# Reading a nanobody interface with glutaredoxin

The target is glutaredoxin from *Flavonifractor plautii*: MAIKVYGSNICPGTMRFVSILTAHGIMPQFINVTGSIDHLKEFITFRDTSPLYDGMRGSGAIGFPLVQLEDGTYTRDVNTVLAGLGIDEKMEFSK

The starting nanobody, numbered sequentially along its chain: EVQLVESGGGLVQAGGSLRLSCVASGIDISSDTLAWYRQPPGNERDWVATITGSTTRYADSVKGRFTVSRDNAKNTLYLQMNSLEPEDTATYYCWDDDWNIWGQGTLVTVSS

Co-folded model of the target and the binder:
């Protein structure tokens, strides 16, 4: 199945990640959380209990993007996703 | 070219103070949600403080001792750390939630 990307079309980090994927021929299923109440509920339901958001709940941060890989596992580590797809480009500061 | 660069870490005795800086380049952080996290040796990265606009939030372990602030003219996030304890020893990272960008970290060691 395709990679799912939960985020928002008005979130620059989300759109940068999606742009990197599409520039390298990877077409994710983009779940626009700010465009659908159902998608928002889906994201919040996951965020409420997932260990991926431990330490972020209550901080006021959102934590976009959230990625579901083809095997169904979730990650917030976008650079590991890019590396796993053979993409050299990174989103984090790198020296 | 987009980067966050932390500085100000070092060795300090318990009870001391440090101010950490995080300078952003390639993006304007003035409207962003920004946070400090820290990773103690051998442990996971823990949330420390967040600033959105003028609203600040703090982890319970640092309330009253740490102050997060932002100087938009300098495109810089700060963490003022007072009354430091050995358990504050960690690599401190700044993070921009809007861009999902981390800095490289700056090491703070608090000796007893």
């Amino acid at each position: 199945m395709a990679i799912k990307v939960y985020g928002s079309n008005i979130c620059p980090g989300t759109m940068r990640f999606v742009s990197i994927l599409t520039a390298h021929g990877i077409m994710p299923q983009f779940i626009n959380v700010t465009g659908s109440i159902d998608h928002l509920k889906e994201f919040i339901t996951f965020r409420d209990t997932s260990p991926l958001y431990d330490g972020m709940r209550g901080s006021g941060a959102i934590g976009f993007p959230l990625v579901q890989l083809e095997d169904g596992t979730y990650t917030r580590d976008v650079n590991t996703v890019l590396a796993g797809l053979g993409i050299d480009e990174k989103m984090e500061f790198s020296k | 070219e987009v980067q966050l660069v932390e500085s100000g870490g070092g060795l300090v005795q318990a009870g001391g103070s440090l101010r950490l800086s995080c300078v952003a380049s390639g993006i304007d952080i003035s409207s962003d949600t920004l946070a400090w996290y820290r990773q103690p040796p051998g442990n996971e990265r823990d949330w420390v403080a967040t600033i959105t606009g003028s609203t600040t939030r703090y982890a319970d372990s640092v309330k009253g001792r740490f102050t997060v602030s932002r100087d938009n003219a300098k495109n810089t996030l700060y963490l003022q750390m007072n009354s430091l304890e050995p358990e504050d020893t960690a690599t401190y990272y700044c993070w921009d939630d809007d861009w999902n960008i981390w800095g490289q970290g700056t090491l703070v060691t608090v000796s007893s």

All structures and outcomes here are computed rather than measured, with each effect judged by comparing predicted interfaces.

## 1. Asp98Lys

Asp98Lys, in the binder's CDR3, is predicted to diminish binding relative to the starting design. Like aspartate, lysine touches target Pro12 and makes a main-chain hydrogen bond with Gly13, but the reversed charge finds no new partner. Binder Arg57 also loses touch with target Gly60. The starting design remains the current lead.

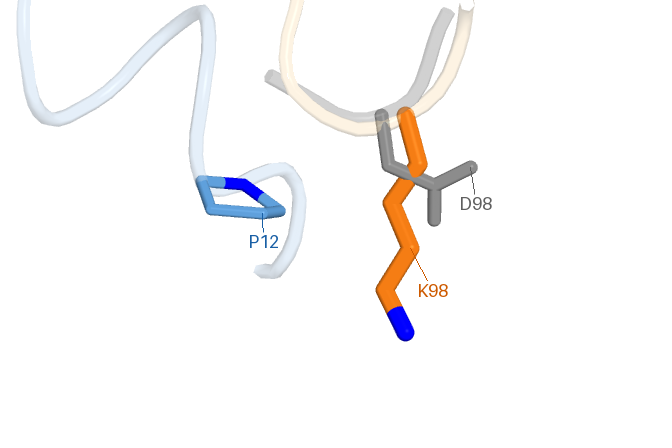
Asp98Lys beside target Pro12, with the old side chain gray, the new one orange and the target's residues blue. In every panel, a dashed line is a polar contact in that particular model; the description keeps to bonds found in a majority of the models.

## 2. Thr33Ala/Asp97Leu/Trp99Tyr/Ile101Val

This variant is predicted to be severely damaging and is dropped. The model cannot place it reliably. In the current lead, CDR1 Thr33 and CDR3 Asp97 touch target Ala61, Trp99 meets Pro12, and Ile101 only grazes the target. Leucine cannot reproduce Asp97's hydrogen bonds to the target backbone at Ile62 and Gly63, a plausible cause that this combination does not isolate.

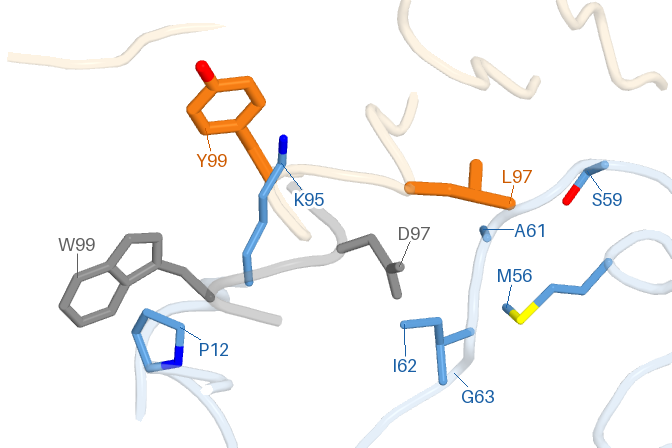
Asp97Leu and Trp99Tyr, with target Pro12, Ala61, Ile62 and Gly63.

## 3. Trp99Leu

Trp99Leu is expected to give a weaker binder, so tryptophan stays. Leucine still reaches target Pro12, but neighboring Asp98 no longer does, and binder Arg57 parts from target Gly60. The broad indole ring may seat CDR3 against the proline better than a smaller aliphatic group can.

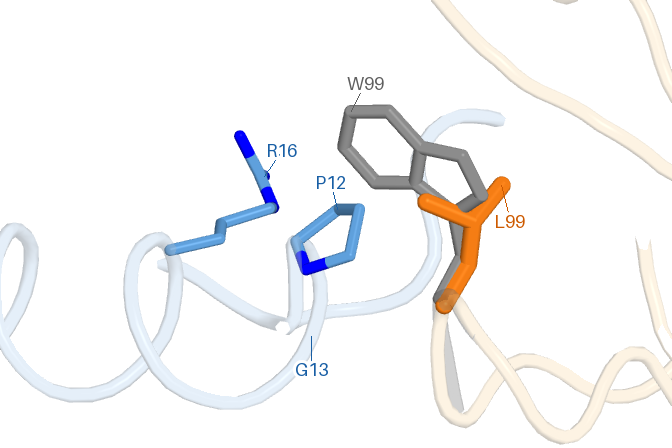
Trp99Leu near target Pro12, Gly13 and Arg16.

## 4. Asp98Trp

Asp98Trp is inferior by the score and is set aside. The ring extends the contact from target Pro12 to Ile10, Cys11 and Ile62, and the Gly13 bond survives, but the pose shifts. Binder Glu1 gains a salt bridge to target Lys95, and Val2 a main-chain bond to Ser94. Meanwhile binder Gln3 leaves target Phe93, Trp47 leaves Ser59, and Thr50 loses its Ser59 hydrogen bond. The bulk apparently gains local contact at the expense of the overall fit.

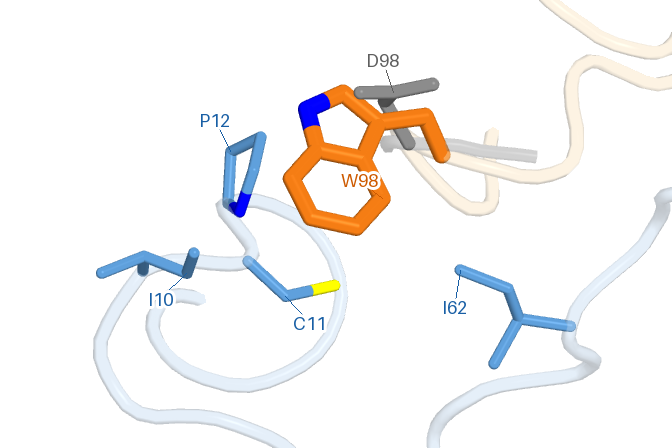
Asp98Trp among target Ile10, Cys11, Pro12 and Ile62.

## 5. Asn100Thr

Asn100Thr, in CDR3, is predicted to stabilize the complex and becomes the current lead. Asparagine rests against target Pro65; threonine keeps that contact, adds Gly13 and hydrogen-bonds to the backbone of Phe64. Further along, binder Ile101 settles against target Met91 and Glu92, and the Trp102 backbone bonds to Glu92. A compact hydroxyl-bearing side chain seems to suit this site, even though binder Gln3 gives up target Phe93 and Trp95 gives up Ala61.

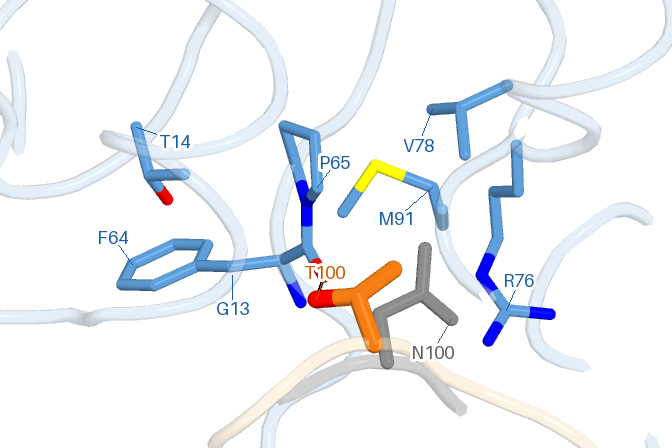
Asn100Thr with target Gly13, Phe64, Pro65 and Met91.

## 6. Asp97Glu

Asp97Glu is predicted to diminish binding sharply and is not kept. Glutamate preserves the charge, the contacts with target Ala61 and Ile62, and the bonds to the Ile62 and Gly63 backbone. However, binder Ile101 loses target Met91, and Trp102 loses its bond to Glu92. The extra methylene may displace the rest of CDR3, although the contacts hardly explain so large a penalty.

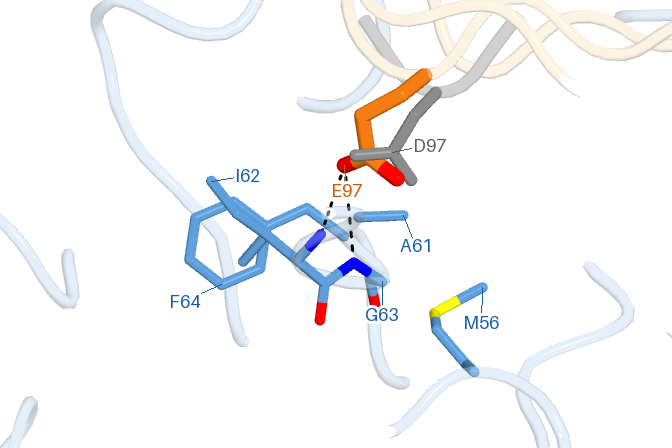
Asp97Glu beside target Ala61, Ile62 and Gly63.

## 7. Thr50Leu/Arg57Leu/Asp97Glu/Asp98Asn

This combination is far inferior by the score and is discarded. No dependable binding mode emerges. The leucines remove polar CDR2 side chains that meet target Ser59 and Gly60, while Asp98Asn neutralizes the residue beside Pro12. Asp97Glu is already costly alone, so the other replacements cannot be judged.

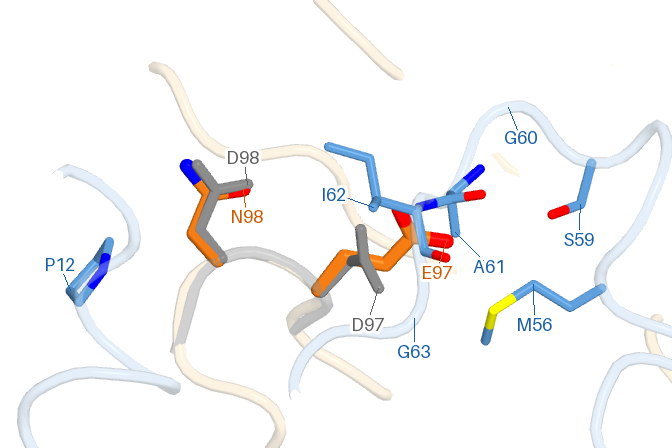
Asp97Glu and Asp98Asn overlaid on the current lead's pose, near target Pro12, Ala61, Ile62 and Gly63.

## 8. Asp97Leu

Asp97Leu alone is predicted to destabilize the complex greatly, and aspartate stays. The nanobody's placement becomes uncertain. Leucine has roughly aspartate's shape but cannot hydrogen-bond to the target backbone at Ile62 and Gly63, which suggests that those bonds anchor CDR3. This replacement could by itself account for variant 2.

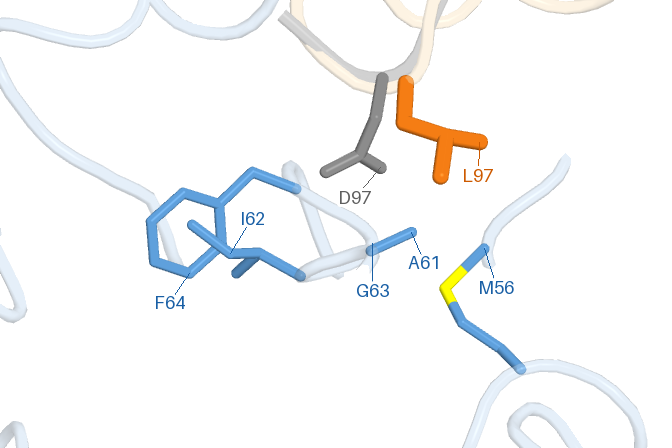
Asp97Leu superposed on the current lead's pose, beside target Ala61, Ile62 and Gly63.

## 9. Thr33Val/Thr50Met/Arg57Gln/Thr100Gln

This variant is expected to be a much weaker binder and goes no further. Its pose is too uncertain to interpret. It alters residues facing target Ala61, Ser59 and Gly60, and lengthens the side chain that bonds to the Phe64 backbone. Asp97 is intact, so that residue evidently cannot secure the interface unaided.

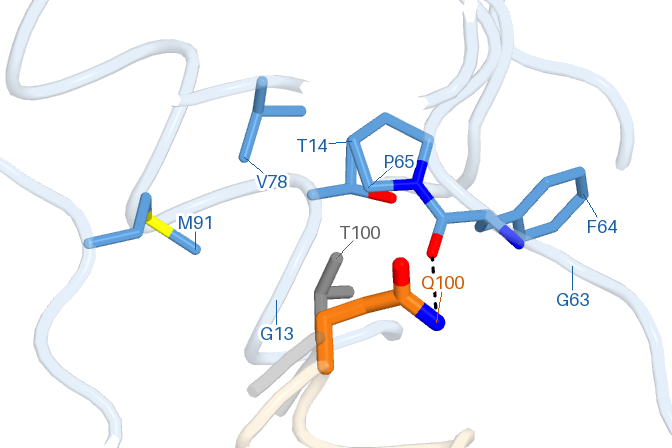
Thr100Gln near target Gly13, Phe64 and Pro65.

## 10. Arg57Gly

Arg57Gly, in the binder's CDR2, is predicted to be highly damaging, so arginine is retained. Arginine lies against target Ser59 and Gly60, whereas glycine makes no lasting contact. Binder Trp99 also loses a contact with target Arg16, while Val2 picks up Phe93. Removing the side chain probably leaves this edge of the target loop unsupported, and glycine may loosen CDR2 as well.

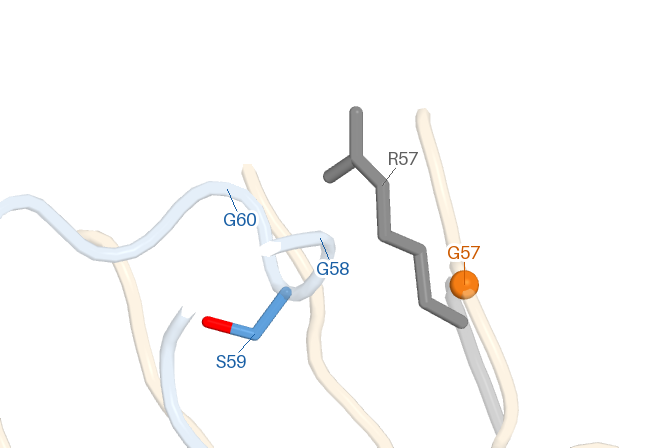
Arg57Gly beside target Gly58, Ser59 and Gly60.

## 11. Thr33Pro/Arg57Ile/Asp98Asn/Trp99Ser

These replacements are predicted to diminish binding severely and are abandoned. The model finds no convincing arrangement. Serine removes the ring that meets target Pro12 and Arg16, isoleucine shortens the reach toward Ser59 and Gly60, and proline constrains CDR1 near Ala61. Any of these, or the charge lost at binder position 98, could contribute.

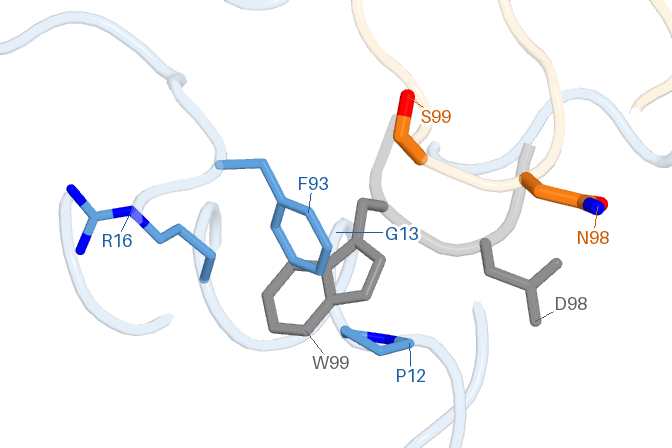
Trp99Ser and Asp98Asn with target Pro12, Gly13 and Arg16.

## 12. Asp97Tyr

Asp97Tyr is far inferior by the score, leaving the current lead unchanged. The docking is unresolved. Tyrosine can hydrogen-bond, but its hydroxyl sits beyond a bulky ring, presumably ill placed for the target backbone at Ile62 and Gly63. Together with glutamate and leucine, it suggests that this site needs both short reach and polarity.

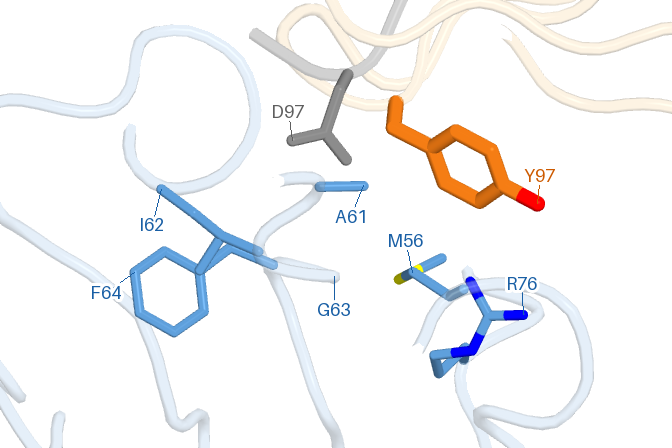
Asp97Tyr near target Met56, Ala61, Ile62 and Gly63.

## 13. Thr100Val

Thr100Val is predicted to destabilize the complex, so threonine stays. Valine, nearly identical in shape, keeps the contacts with target Gly13 and Pro65 but cannot bond to the Phe64 backbone. Binder Trp99 loses target Arg16, Ile101 loses Met91 and Trp102 loses its Glu92 bond, although Val2 gains Phe93. Swapping hydroxyl for methyl argues that polarity matters here.

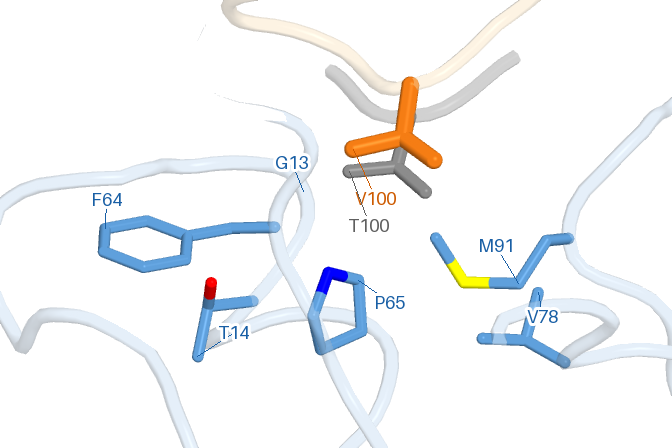
Thr100Val with target Gly13, Phe64, Pro65 and Met91.

## 14. Thr50Gln/Trp99Phe/Thr100Ile/Ile101Val

This set is expected to give a far weaker binder and is not carried forward. Its orientation on the target is unclear. Isoleucine removes the hydroxyl near target Phe64, phenylalanine and valine offer less surface to Pro12 and Met91 respectively, and glutamine lengthens the side chain at Ser59. Their individual costs cannot be separated.

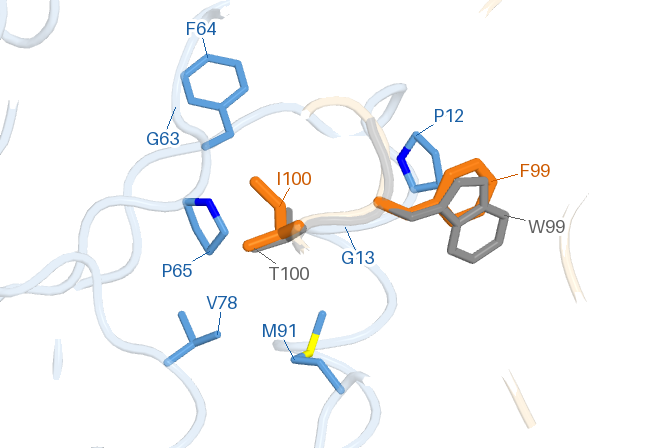
Thr100Ile and Trp99Phe laid onto the current lead's pose, near target Pro12, Gly13, Phe64 and Pro65.

## 15. Thr33Ala/Thr50Phe/Asp98Thr/Thr100Asp

This variant is predicted to boost binding and becomes the current lead. Phe50 trades threonine's hydrogen bond to target Ser59 for a broad contact across Gly55, Met56, Ser59 and Ala61. Binder Thr52 now bonds to the Ser59 backbone and touches Gly60. Binder Trp47 moves from target Ser59 to Asp54, and binder Arg57 leaves Gly60 and bonds to the Gly55 backbone.

Ala33 keeps target Ala61, and Thr98 keeps Pro12 and the Gly13 bond, though Trp99 loses Arg16. Asp100 lies against target Phe64 and Pro65 without threonine's hydrogen bond, so that bond is dispensable in this setting. Better coverage of the target loop is a plausible source of the gain, but no single replacement can be credited.

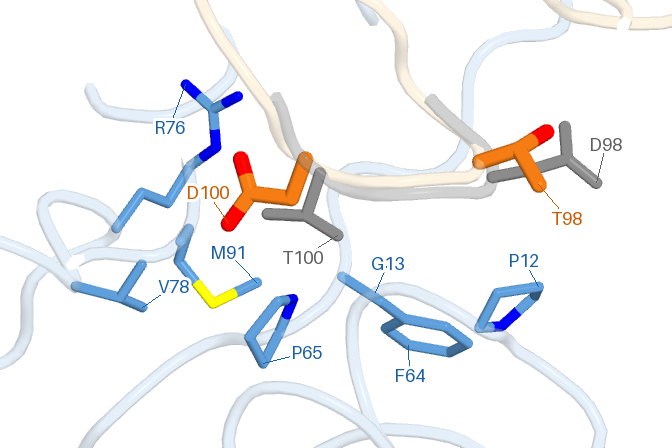
Thr100Asp and Asp98Thr with target Pro12, Gly13, Phe64 and Pro65.

## 16. Phe50His/Asp97Tyr/Trp99Val/Asp100Ile

This combination is predicted to be very damaging and is dropped. No trustworthy complex is obtained. Histidine puts a more polar ring against target Met56, valine shrinks the residue at Pro12, and isoleucine removes polarity near Phe64. Asp97Tyr, very costly alone in variant 12, may be explanation enough.

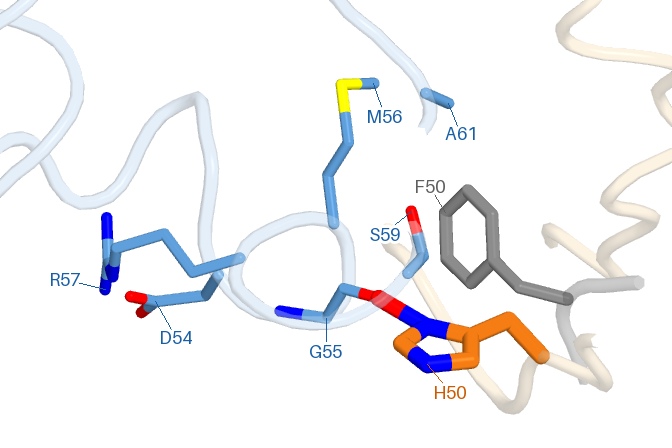
Phe50His near target Gly55, Met56, Ser59 and Ala61.

## 17. Phe50Asn/Arg57Gln/Asp97Gln/Thr98Met

This variant is far inferior by the score, and the current lead stands. The model settles on no clear binding geometry. Binder position 50 loses its aromatic cover for the target loop, position 57 loses the arginine bonded to Gly55, and position 98 lengthens beside Pro12. Gln97 combines glutamate's extra length with a loss of charge, making it a likely but unproven contributor.

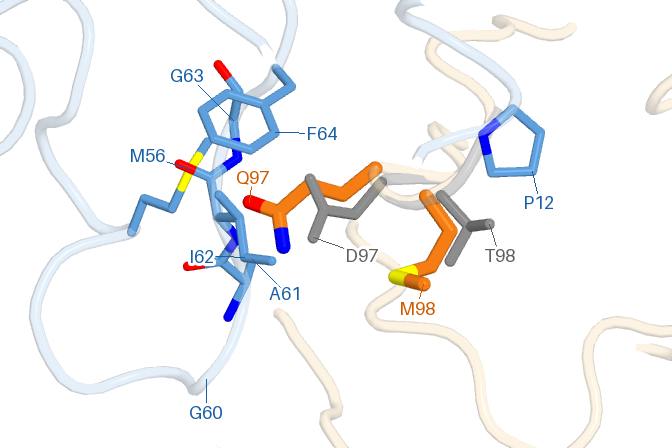
Asp97Gln and Thr98Met overlaid on the current lead's pose, with target Pro12, Ala61, Ile62 and Gly63.

## 18. Asp97Leu

Asp97Leu, now in the newer background, is predicted to destabilize the complex severely and is not adopted. As in variant 8, the pose is unreliable. The remodelled CDR2 contacts apparently cannot compensate for losing the bonds to the target backbone at Ile62 and Gly63.

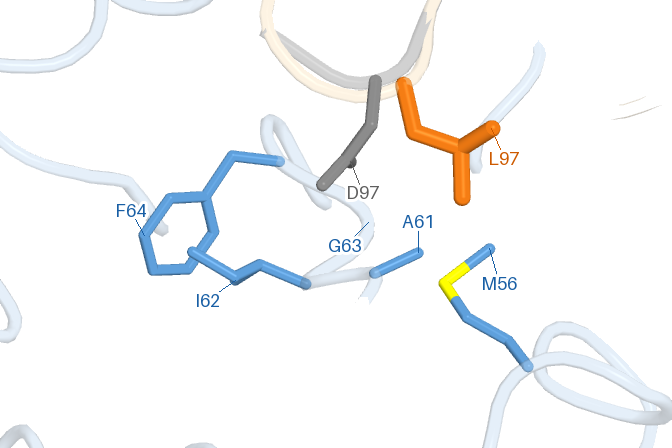
Asp97Leu superposed on the current lead's pose, near target Ala61, Ile62, Gly63 and Phe64.

## What the predictions favor

The best design is variant 15, which differs from the start by Thr33Ala/Thr50Phe/Asp98Thr/Asn100Asp. It is far superior to the start by the score, and its interface is modelled with confidence.

Its sequence is: EVQLVESGGGLVQAGGSLRLSCVASGIDISSDALAWYRQPPGNERDWVAFITGSTTRYADSVKGRFTVSRDNAKNTLYLQMNSLEPEDTATYYCWDDTWDIWGQGTLVTVSS

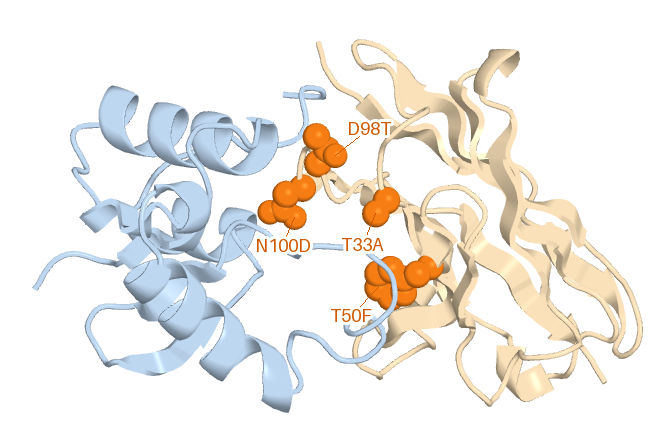
The final complex, with the target pale blue, the binder pale orange and the side chains that differ from the start as orange spheres.

Above all, the predictions favor aspartate at binder position 97, a short carboxylate that bonds to the target backbone at Ile62 and Gly63. Beside target Pro12 and Gly13, they favor a small polar residue at 98, followed by tryptophan at 99. Position 100, against Phe64 and Pro65, does best with a compact polar side chain, such as threonine or, in the final combination, aspartate.

The target loop from Asp54 to Ala61 is best served by binder Arg57 together with aromatic cover from Trp47, Phe50 and Trp95, supported by Thr52 and a small residue at 33. Of these, only Arg57 is tested alone. At the other edge, binder Ile101 and Trp102 engage target Met91 and Glu92, while Glu1 and Val2 meet Phe93.

The changes to avoid are longer or nonpolar residues at binder position 97, lysine or tryptophan at 98, a smaller aliphatic residue at 99, a nonpolar one at 100, and removal of the side chain at 57.